Interviewer: The target is the addiction module toxin RelE: MIEYSDNFLKEAKKLSKKYKLLKTDLKQAVNEILDNQDLGVYLGCDLYKKRVKNSSIPTGKSGGFRIIIYKQVEEKIILISIYSKNDKESLTDEELSELVNLHFNK

The starting nanobody, numbered sequentially along its chain, is: QLQLVESGGGLVQAGGSLRLSCTASGFAKYMGWFRQGPGKEREFVASITVTLELTNYADSVKGRFTISRDNAKNTLYLQMNSLKSEDTAVYYCAAAQVGSTGSYDSPSVYDYWGKGTRVTVSS

Co-folded model of the target and the binder:
Amino acid sequence: MIEYSDNFLKEAKKLSKKYKLLKTDLKQAVNEILDNQDLGVYLGCDLYKKRVKNSSIPTGKSGGFRIIIYKQVEEKIILISIYSKNDKESLTDEELSELVNLHFNK
Amino acid sequence: QLQLVESGGGLVQAGGSLRLSCTASGFAKYMGWFRQGPGKEREFVASITVTLELTNYADSVKGRFTISRDNAKNTLYLQMNSLKSEDTAVYYCAAAQVGSTGSYDSPSVYDYWGKGTRVTVSS
Repeated sequence: MIEYSDNFLKEAKKLSKKYKLLKTDLKQAVNEILDNQDLGVYLGCDLYKKRVKNSSIPTGKSGGFRIIIYKQVEEKIILISIYSKNDKESLTDEELSELVNLHFNK
Repeated sequence: QLQLVESGGGLVQAGGSLRLSCTASGFAKYMGWFRQGPGKEREFVASITVTLELTNYADSVKGRFTISRDNAKNTLYLQMNSLKSEDTAVYYCAAAQVGSTGSYDSPSVYDYWGKGTRVTVSS
């Protein structure tokens, strides 16, 4: 079961205005997570970074999406953040920690 | 004020199918289906995020039930296939407003509830 943080939903809504195929790309990514346990690259502290194809831009161009996933052992998978590489290079460890804390401290 | 009206419940034989509908009078962040069987506590069935239509399902219904929306009609659906006697329950439509927090599978997250529609699965 996948939980979507408020921050993730806010960011995805903004991206969906710019990238018309985002819904399709997210459905694909969610299926990969659920069916294959494909969380992407482990970042430490129960965080993962999953690369997601951006079908709204030309093939092979930079600008694919990144989803930040929080997962503790035997807990729900939580999508914490999404961004396009076209708009942002990465998140700092401080930013990642703040997003996790924001989700749980609501 | 958000109002939710369910319909589509009824009597169906095991192995059969049924489609529930829920018409909403406004926008929500999450919508979902819960159910309460005889002598049981209310349990999560399925949820959908309204804008991006991202879905979740309880393990007991995964692969058999499909949640979806018609944005033009502001209507939530639950397609129930391969029904079992254990699916017998009153099914409730629920909605959470923008700004609500917590897990989508918790009843406390949802601010608005329909009156429910009864589904009876006979063997």

Designer: All structures and binding changes here come from a model judging predicted interfaces, not from measurement.

Interviewer: What does K29F+L52F+A96T+Y104R do to the nanobody?

Designer: It is computed to be unfavorable, so the starting design remains the parent. The swaps span all three binding loops, but neither version docks convincingly, leaving no contacts to explain the result.

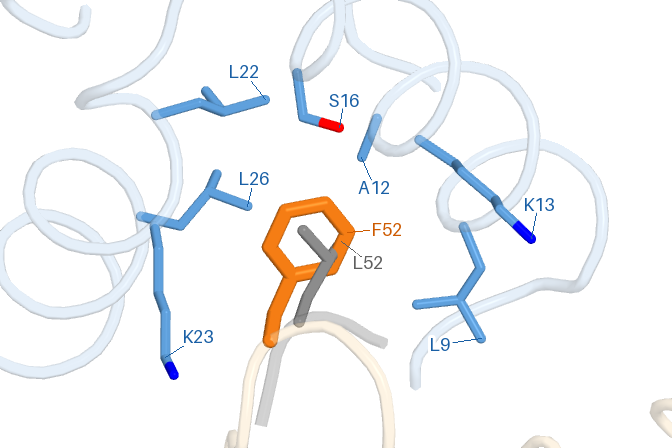
L52F is shown near target Leu9, Ala12 and Lys23, with the old side chain gray, the new one orange and target residues blue. Here and below, any dashes link polar atoms that lie close in one sampled model; the text follows the consensus of the predictions, so the two can differ.

Interviewer: And T101G, in the third binding loop, CDR3?

Designer: Predicted affinity is higher, and this becomes the parent. A credible pose emerges, with Gly101 grazing target Asp6, His103 and Lys106. Shedding the branched side chain may give the loop room to settle.

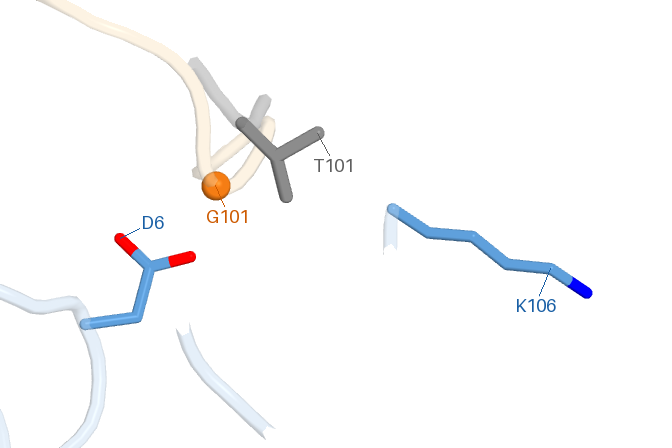
T101G is shown beside target Asp6 and Lys106.

Interviewer: What about E53S+L54F+G101H+Y104W?

Designer: It underperforms badly in silico. In the parent, Glu53 forms a salt bridge with target Lys23, Leu54 rests against target Tyr4 and Leu26, and Tyr104 hydrogen-bonds to Tyr4's backbone. The mutant has no reliable pose, perhaps because it removes that charge while enlarging three interface residues.

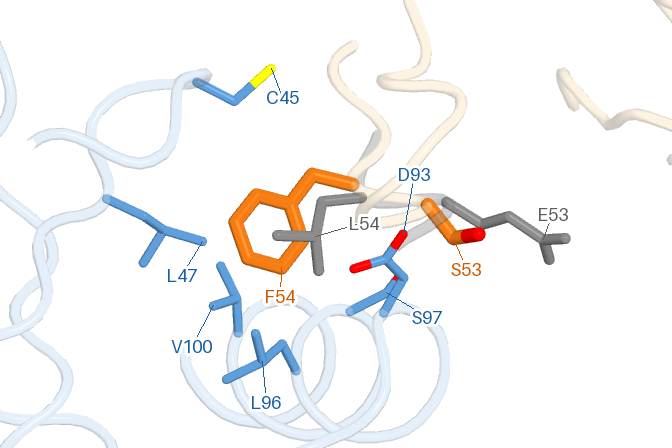
L54F and E53S are shown near target Cys45, Leu47 and Leu96, with the parent overlaid on the mutant's pose.

Interviewer: How does Y30L, in CDR1, fare?

Designer: Predicted affinity is lower. Tyr30 hydrogen-bonds to target Asp6 and leans on target Leu9. Leucine is hydrophobic but lacks the hydroxyl and reach, which may be why the docking becomes uncertain.

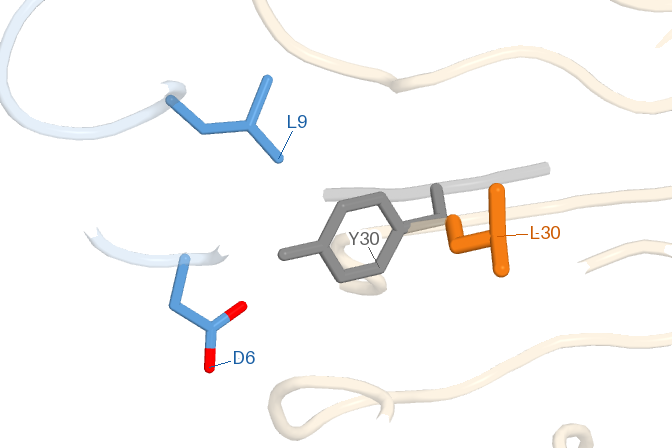
Y30L is shown with target Asp6 and Leu9.

Interviewer: And T51D+L52M, in CDR2?

Designer: The pair is computed to be favorable and is carried forward. Asp51 keeps the backbone hydrogen bond to target Lys23 and adds a salt bridge to target Lys13. Where Leu52 meets only target Ala12, the flexible Met52 also reaches Leu9, Lys13, Ser16 and Lys23 on the target's helices. Either swap could supply the gain.

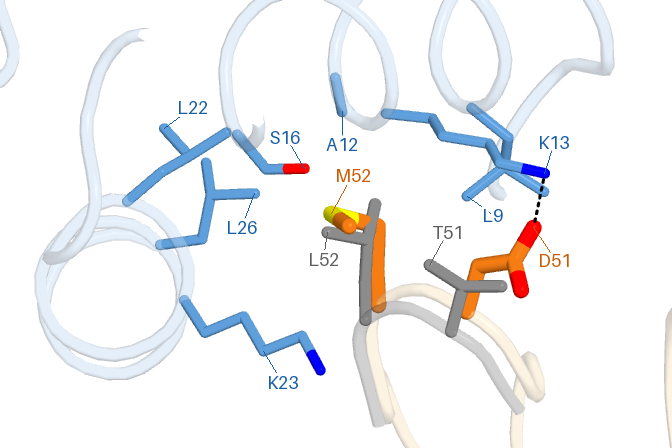
L52M and T51D appear among target Ala12, Lys13, Ser16 and Lys23.

Interviewer: What happens with D51R+G101N?

Designer: Predicted affinity is far lower. Arg51 replaces the salt bridge with a positive charge beside target Lys13, probably repelling it. Asn101 gains hydrogen bonds to target His103, but binder Ser103 loses its bond to target Glu3.

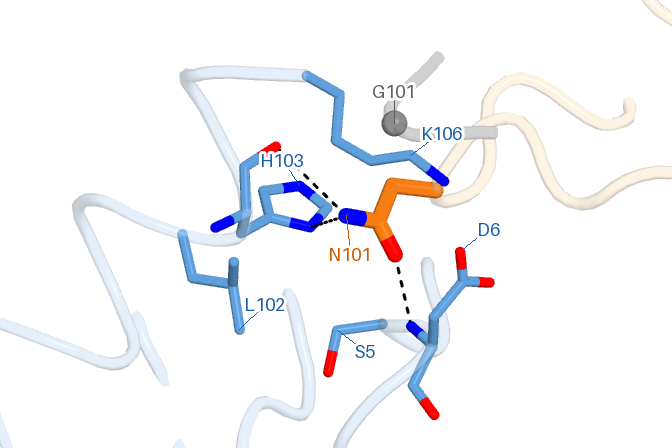
G101N is shown with target Asp6, His103 and Lys106.

Interviewer: And T49Y+S103Y?

Designer: That is computed to be strongly unfavorable. Thr49 sits against target Leu9, while Ser103 hydrogen-bonds to target Glu3 and Lys76. Tyrosine may be too bulky for one or both sites, and no dependable pose remains.

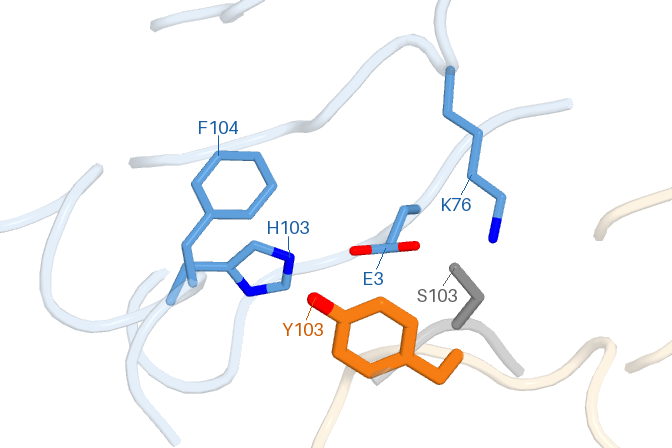
S103Y appears near target Glu3, Lys76 and Phe104.

Interviewer: How about S100I+G101N?

Designer: It underperforms in silico. Position 100's backbone hydrogen bond moves from target Lys106 to Asp6, and Asn101 bonds to target Asp6 and His103. However, binder Ser103 loses its bonds to target Glu3 and Lys76, and binder Tyr104 its bond to target Tyr4. The new contacts seem to come at the expense of the rest of CDR3.

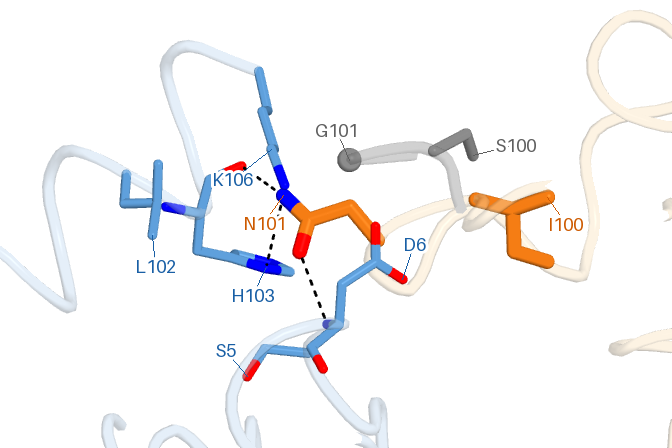
G101N and S100I are shown beside target Asp6, His103 and Lys106.

Interviewer: What does D51R do alone?

Designer: Predicted affinity is lower. The backbone bond to target Lys23 survives, but a like charge now faces target Lys13, suggesting that the acid matters. The drop is smaller than with D51R+G101N, so Asn101 probably adds a cost there.

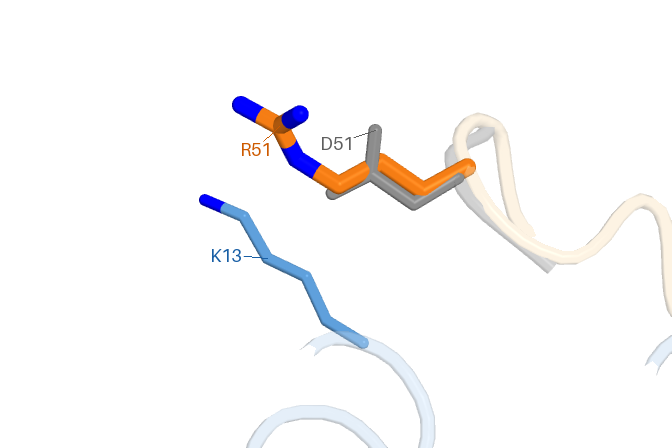
D51R is shown facing target Lys13.

Interviewer: And Y30Q+M52S+E53Y+S100K?

Designer: This mutant underperforms by a wide margin in silico and cannot be placed reliably. It gives up the ring against target Leu9, the methionine across the target's helices and the acid paired with target Lys23. Their separate costs are unknown.

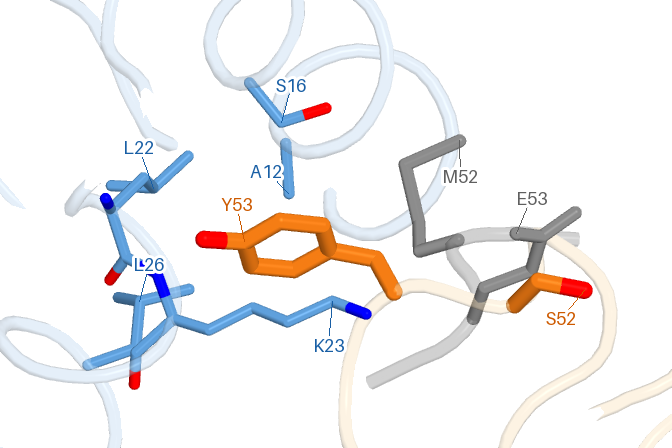
E53Y and M52S appear near target Ala12, Ser16 and Lys23, with the parent overlaid on the mutant's pose.

Interviewer: What about M52E+G99Y?

Designer: Predicted affinity is much lower, and the pose becomes uncertain. Glutamate puts a charge where Met52 covers target Leu9 and Ala12, while tyrosine adds bulk where Gly99 skims target Asp6 and Lys106. Either could spoil the fit.

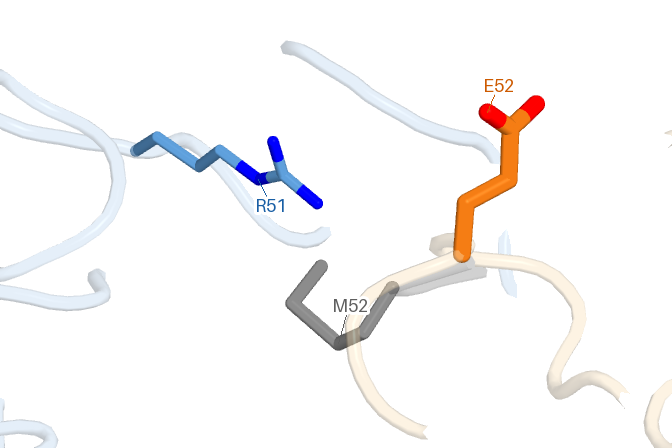
M52E appears near target Arg51, with the parent overlaid on the mutant's pose.

Interviewer: And E53D?

Designer: It is computed to be about neutral, so the parent stays. The shorter acid still pairs with target Lys23, suggesting that either length serves.

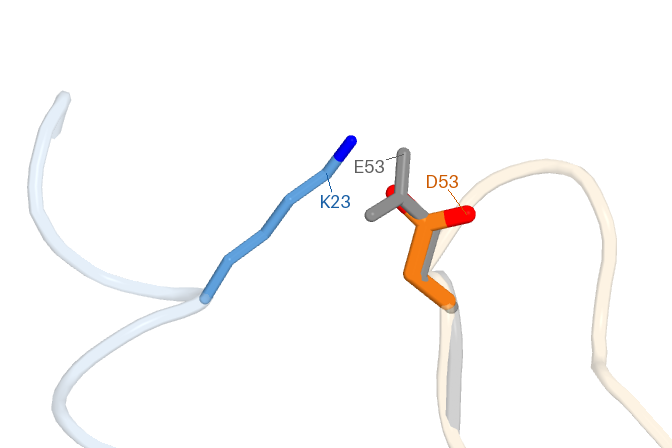
E53D is shown beside target Lys23.

Interviewer: How does T49I+E53D+V98K+Y104R fare?

Designer: It greatly outperforms the parent in silico and replaces it. Ile49 reaches target Tyr4 as well as Leu9, plausibly suiting that hydrophobic patch better than threonine. The acid at 53 switches from target Lys23 to Lys27. Position 98 still has no lasting contact, and Arg104 gives up tyrosine's hold on target Glu3 and Tyr4.

Elsewhere, binder Lys62 gains a salt bridge to target Asp35, and binder Ser100 and Gly101 bond to target Asp6. Binder Tyr30 lets go of Asp6 and Leu9, and Asp51 loses its packing against target Lys13. No single swap can claim the gain.

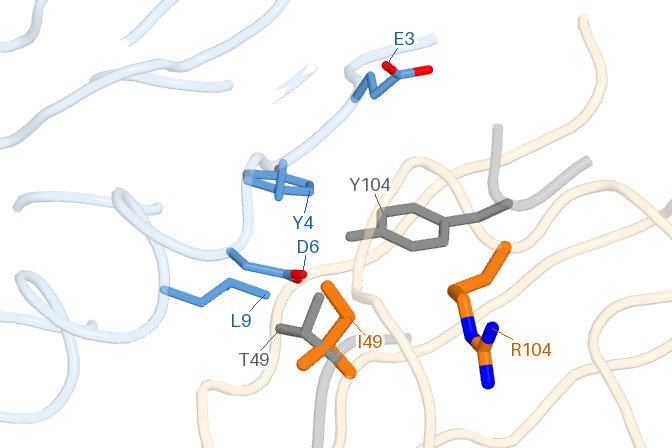
T49I and Y104R are shown with target Glu3, Tyr4, Asp6 and Leu9.

Interviewer: What does I49T+M52L do?

Designer: Restoring these starting residues is computed to be highly unfavorable. Thr49 loses target Tyr4, and Leu52 contacts target Leu9 and Ala12 but not Lys13 or Lys23. Binder Tyr30 regains its contacts, yet the salt bridges to target Lys27 and Asp35 disappear. Ile49, Met52 or both may position the binder for those bridges.

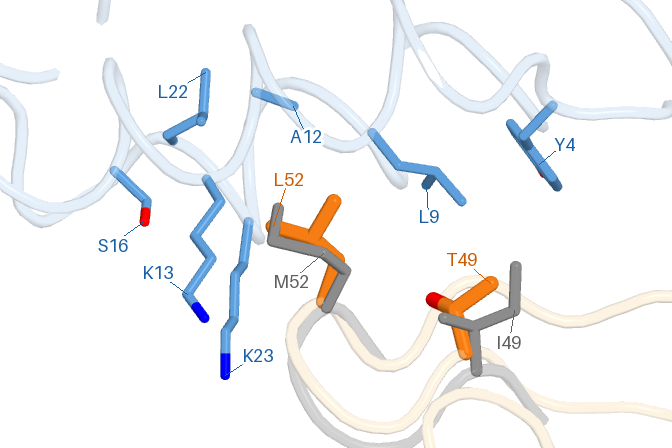
M52L and I49T appear among target Tyr4, Leu9, Ala12 and Lys13.

Interviewer: And D51N+N56D?

Designer: Predicted affinity is far lower. Neutral Asn51 cannot form the salt bridge to target Lys13, and Asp56 lacks the amide that bonds to target Ile2's backbone. The binder shifts, gaining salt bridges to target Asp6 and Lys23 while losing those to Lys27 and Asp35, apparently a poor trade.

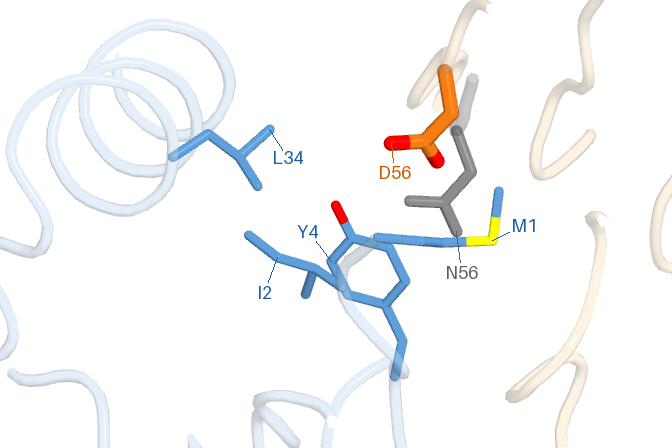
N56D is shown near target Met1, Ile2 and Tyr4.

Interviewer: What about M52R?

Designer: It underperforms severely in silico, with no trustworthy pose. Met52 nestles against target Ala12, Lys13 and Lys23. Arginine is also long, but its positive charge is probably unwelcome between those lysines.

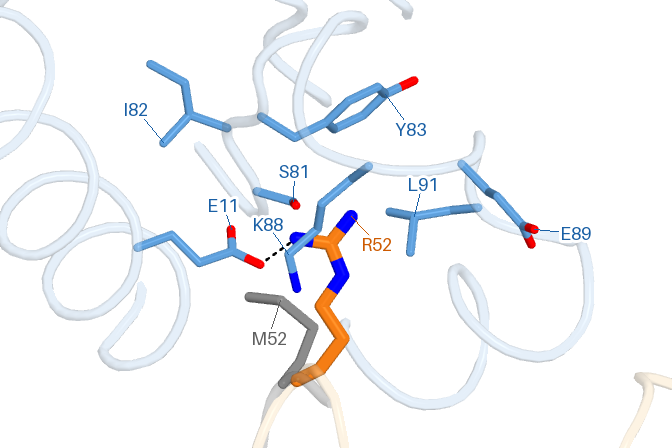
M52R appears near target Glu11, Tyr83 and Glu89, with the parent overlaid on the mutant's pose.

Interviewer: And I49L+L54Y+S100W+S103E?

Designer: The set is computed to be very unfavorable, and its docking is unresolved. It reshapes both Ile49 and Leu54, which flank target Tyr4, and replaces the small serines bonded to target Asp6 and Lys76. Crowding is plausible, as is repulsion between binder Glu103 and target Glu3.

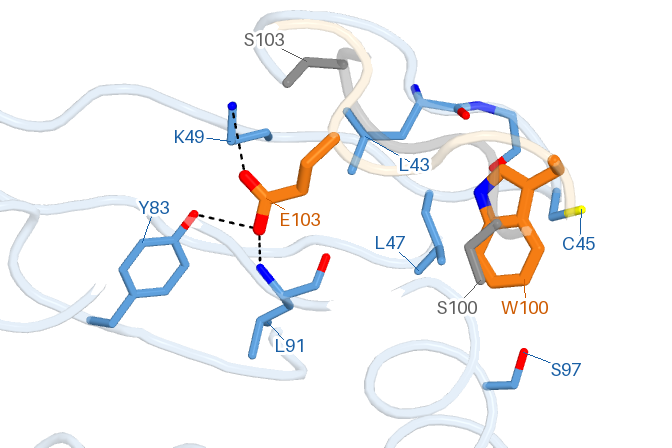
S100W and S103E appear near target Leu43, Lys49 and Tyr83, with the parent overlaid on the mutant's pose.

Interviewer: How about I49Y+L54V+N56D+S100Y?

Designer: Predicted affinity is much lower, and no clear pose emerges. Tyrosines may crowd the sites beside target Leu9 and Asp6, valine may fall short of target Leu26, and aspartate cannot donate a hydrogen bond to target Ile2.

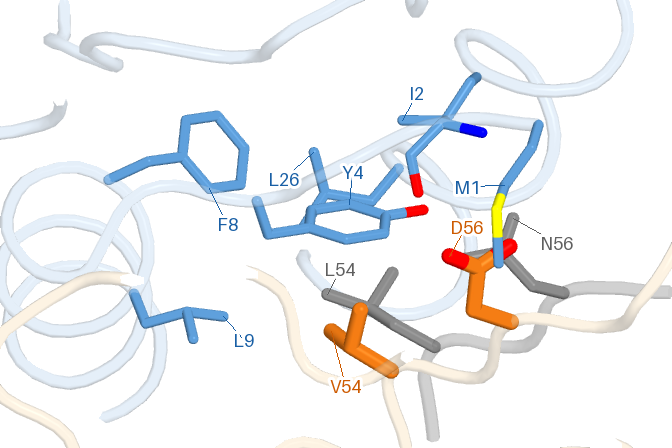
L54V and N56D are shown with target Met1, Ile2, Tyr4 and Leu26.

Interviewer: And N56G?

Designer: This swap is computed to be sharply unfavorable. Asn56 lies against target Met1 and bonds to target Ile2's backbone, whereas glycine only brushes Met1. Binder Ser100 and Gly102 also lose their bonds to target Asp6 and Tyr4, so the asparagine may help keep CDR3 aligned with the target's first strand.

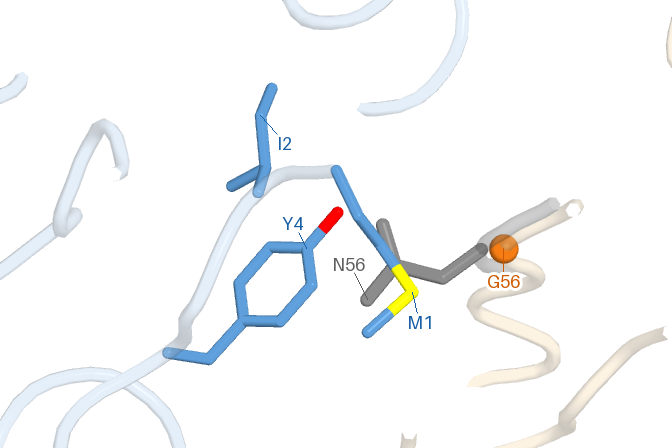
N56G is shown beside target Met1, Ile2 and Tyr4.

Interviewer: Which design comes out best overall?

Designer: The one carrying T49I+T51D+L52M+E53D+V98K+T101G+Y104R. Its interface is confidently modelled, and its predicted affinity is far higher than the starting design's. Its sequence is: QLQLVESGGGLVQAGGSLRLSCTASGFAKYMGWFRQGPGKEREFVASIIVDMDLTNYADSVKGRFTISRDNAKNTLYLQMNSLKSEDTAVYYCAAAQKGSGGSRDSPSVYDYWGKGTRVTVSS

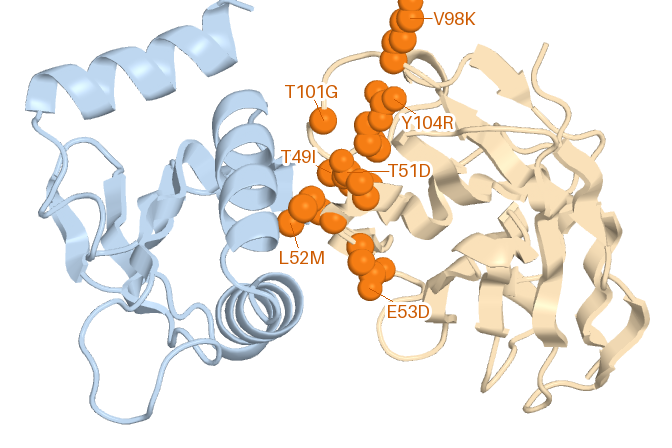
The whole final complex shows the target in pale blue and the binder in pale orange, with side chains that differ from the start as orange spheres.

Interviewer: So what does this target want from a binder?

Designer: The predictions favor a CDR2 that combines hydrophobic packing with acids. Binder Ile49 and Leu54 cover target Tyr4, Leu9 and Leu26, and the long, uncharged Met52 lies over target Ala12 between lysines. Binder Asp51 and Asp53 pair with target Lys13 and Lys27, while framework Lys62 meets target Asp35.

Along the target's N-terminal stretch, they favor hydrogen bonds from binder Asn56's amide and from small CDR3 residues, Ser100, Gly101 and Gly102. Binder Ser103 and Asp105 engage target Lys76, and binder Phe44 rests on target Met1.

The clearest things to avoid in these predictions are a positive charge at binder position 51 or 52 and removing the side chain at 56. Aromatics at 49 or 54 and bulky residues from 99 to 103 also look unfavorable, though that evidence comes mostly from combined swaps.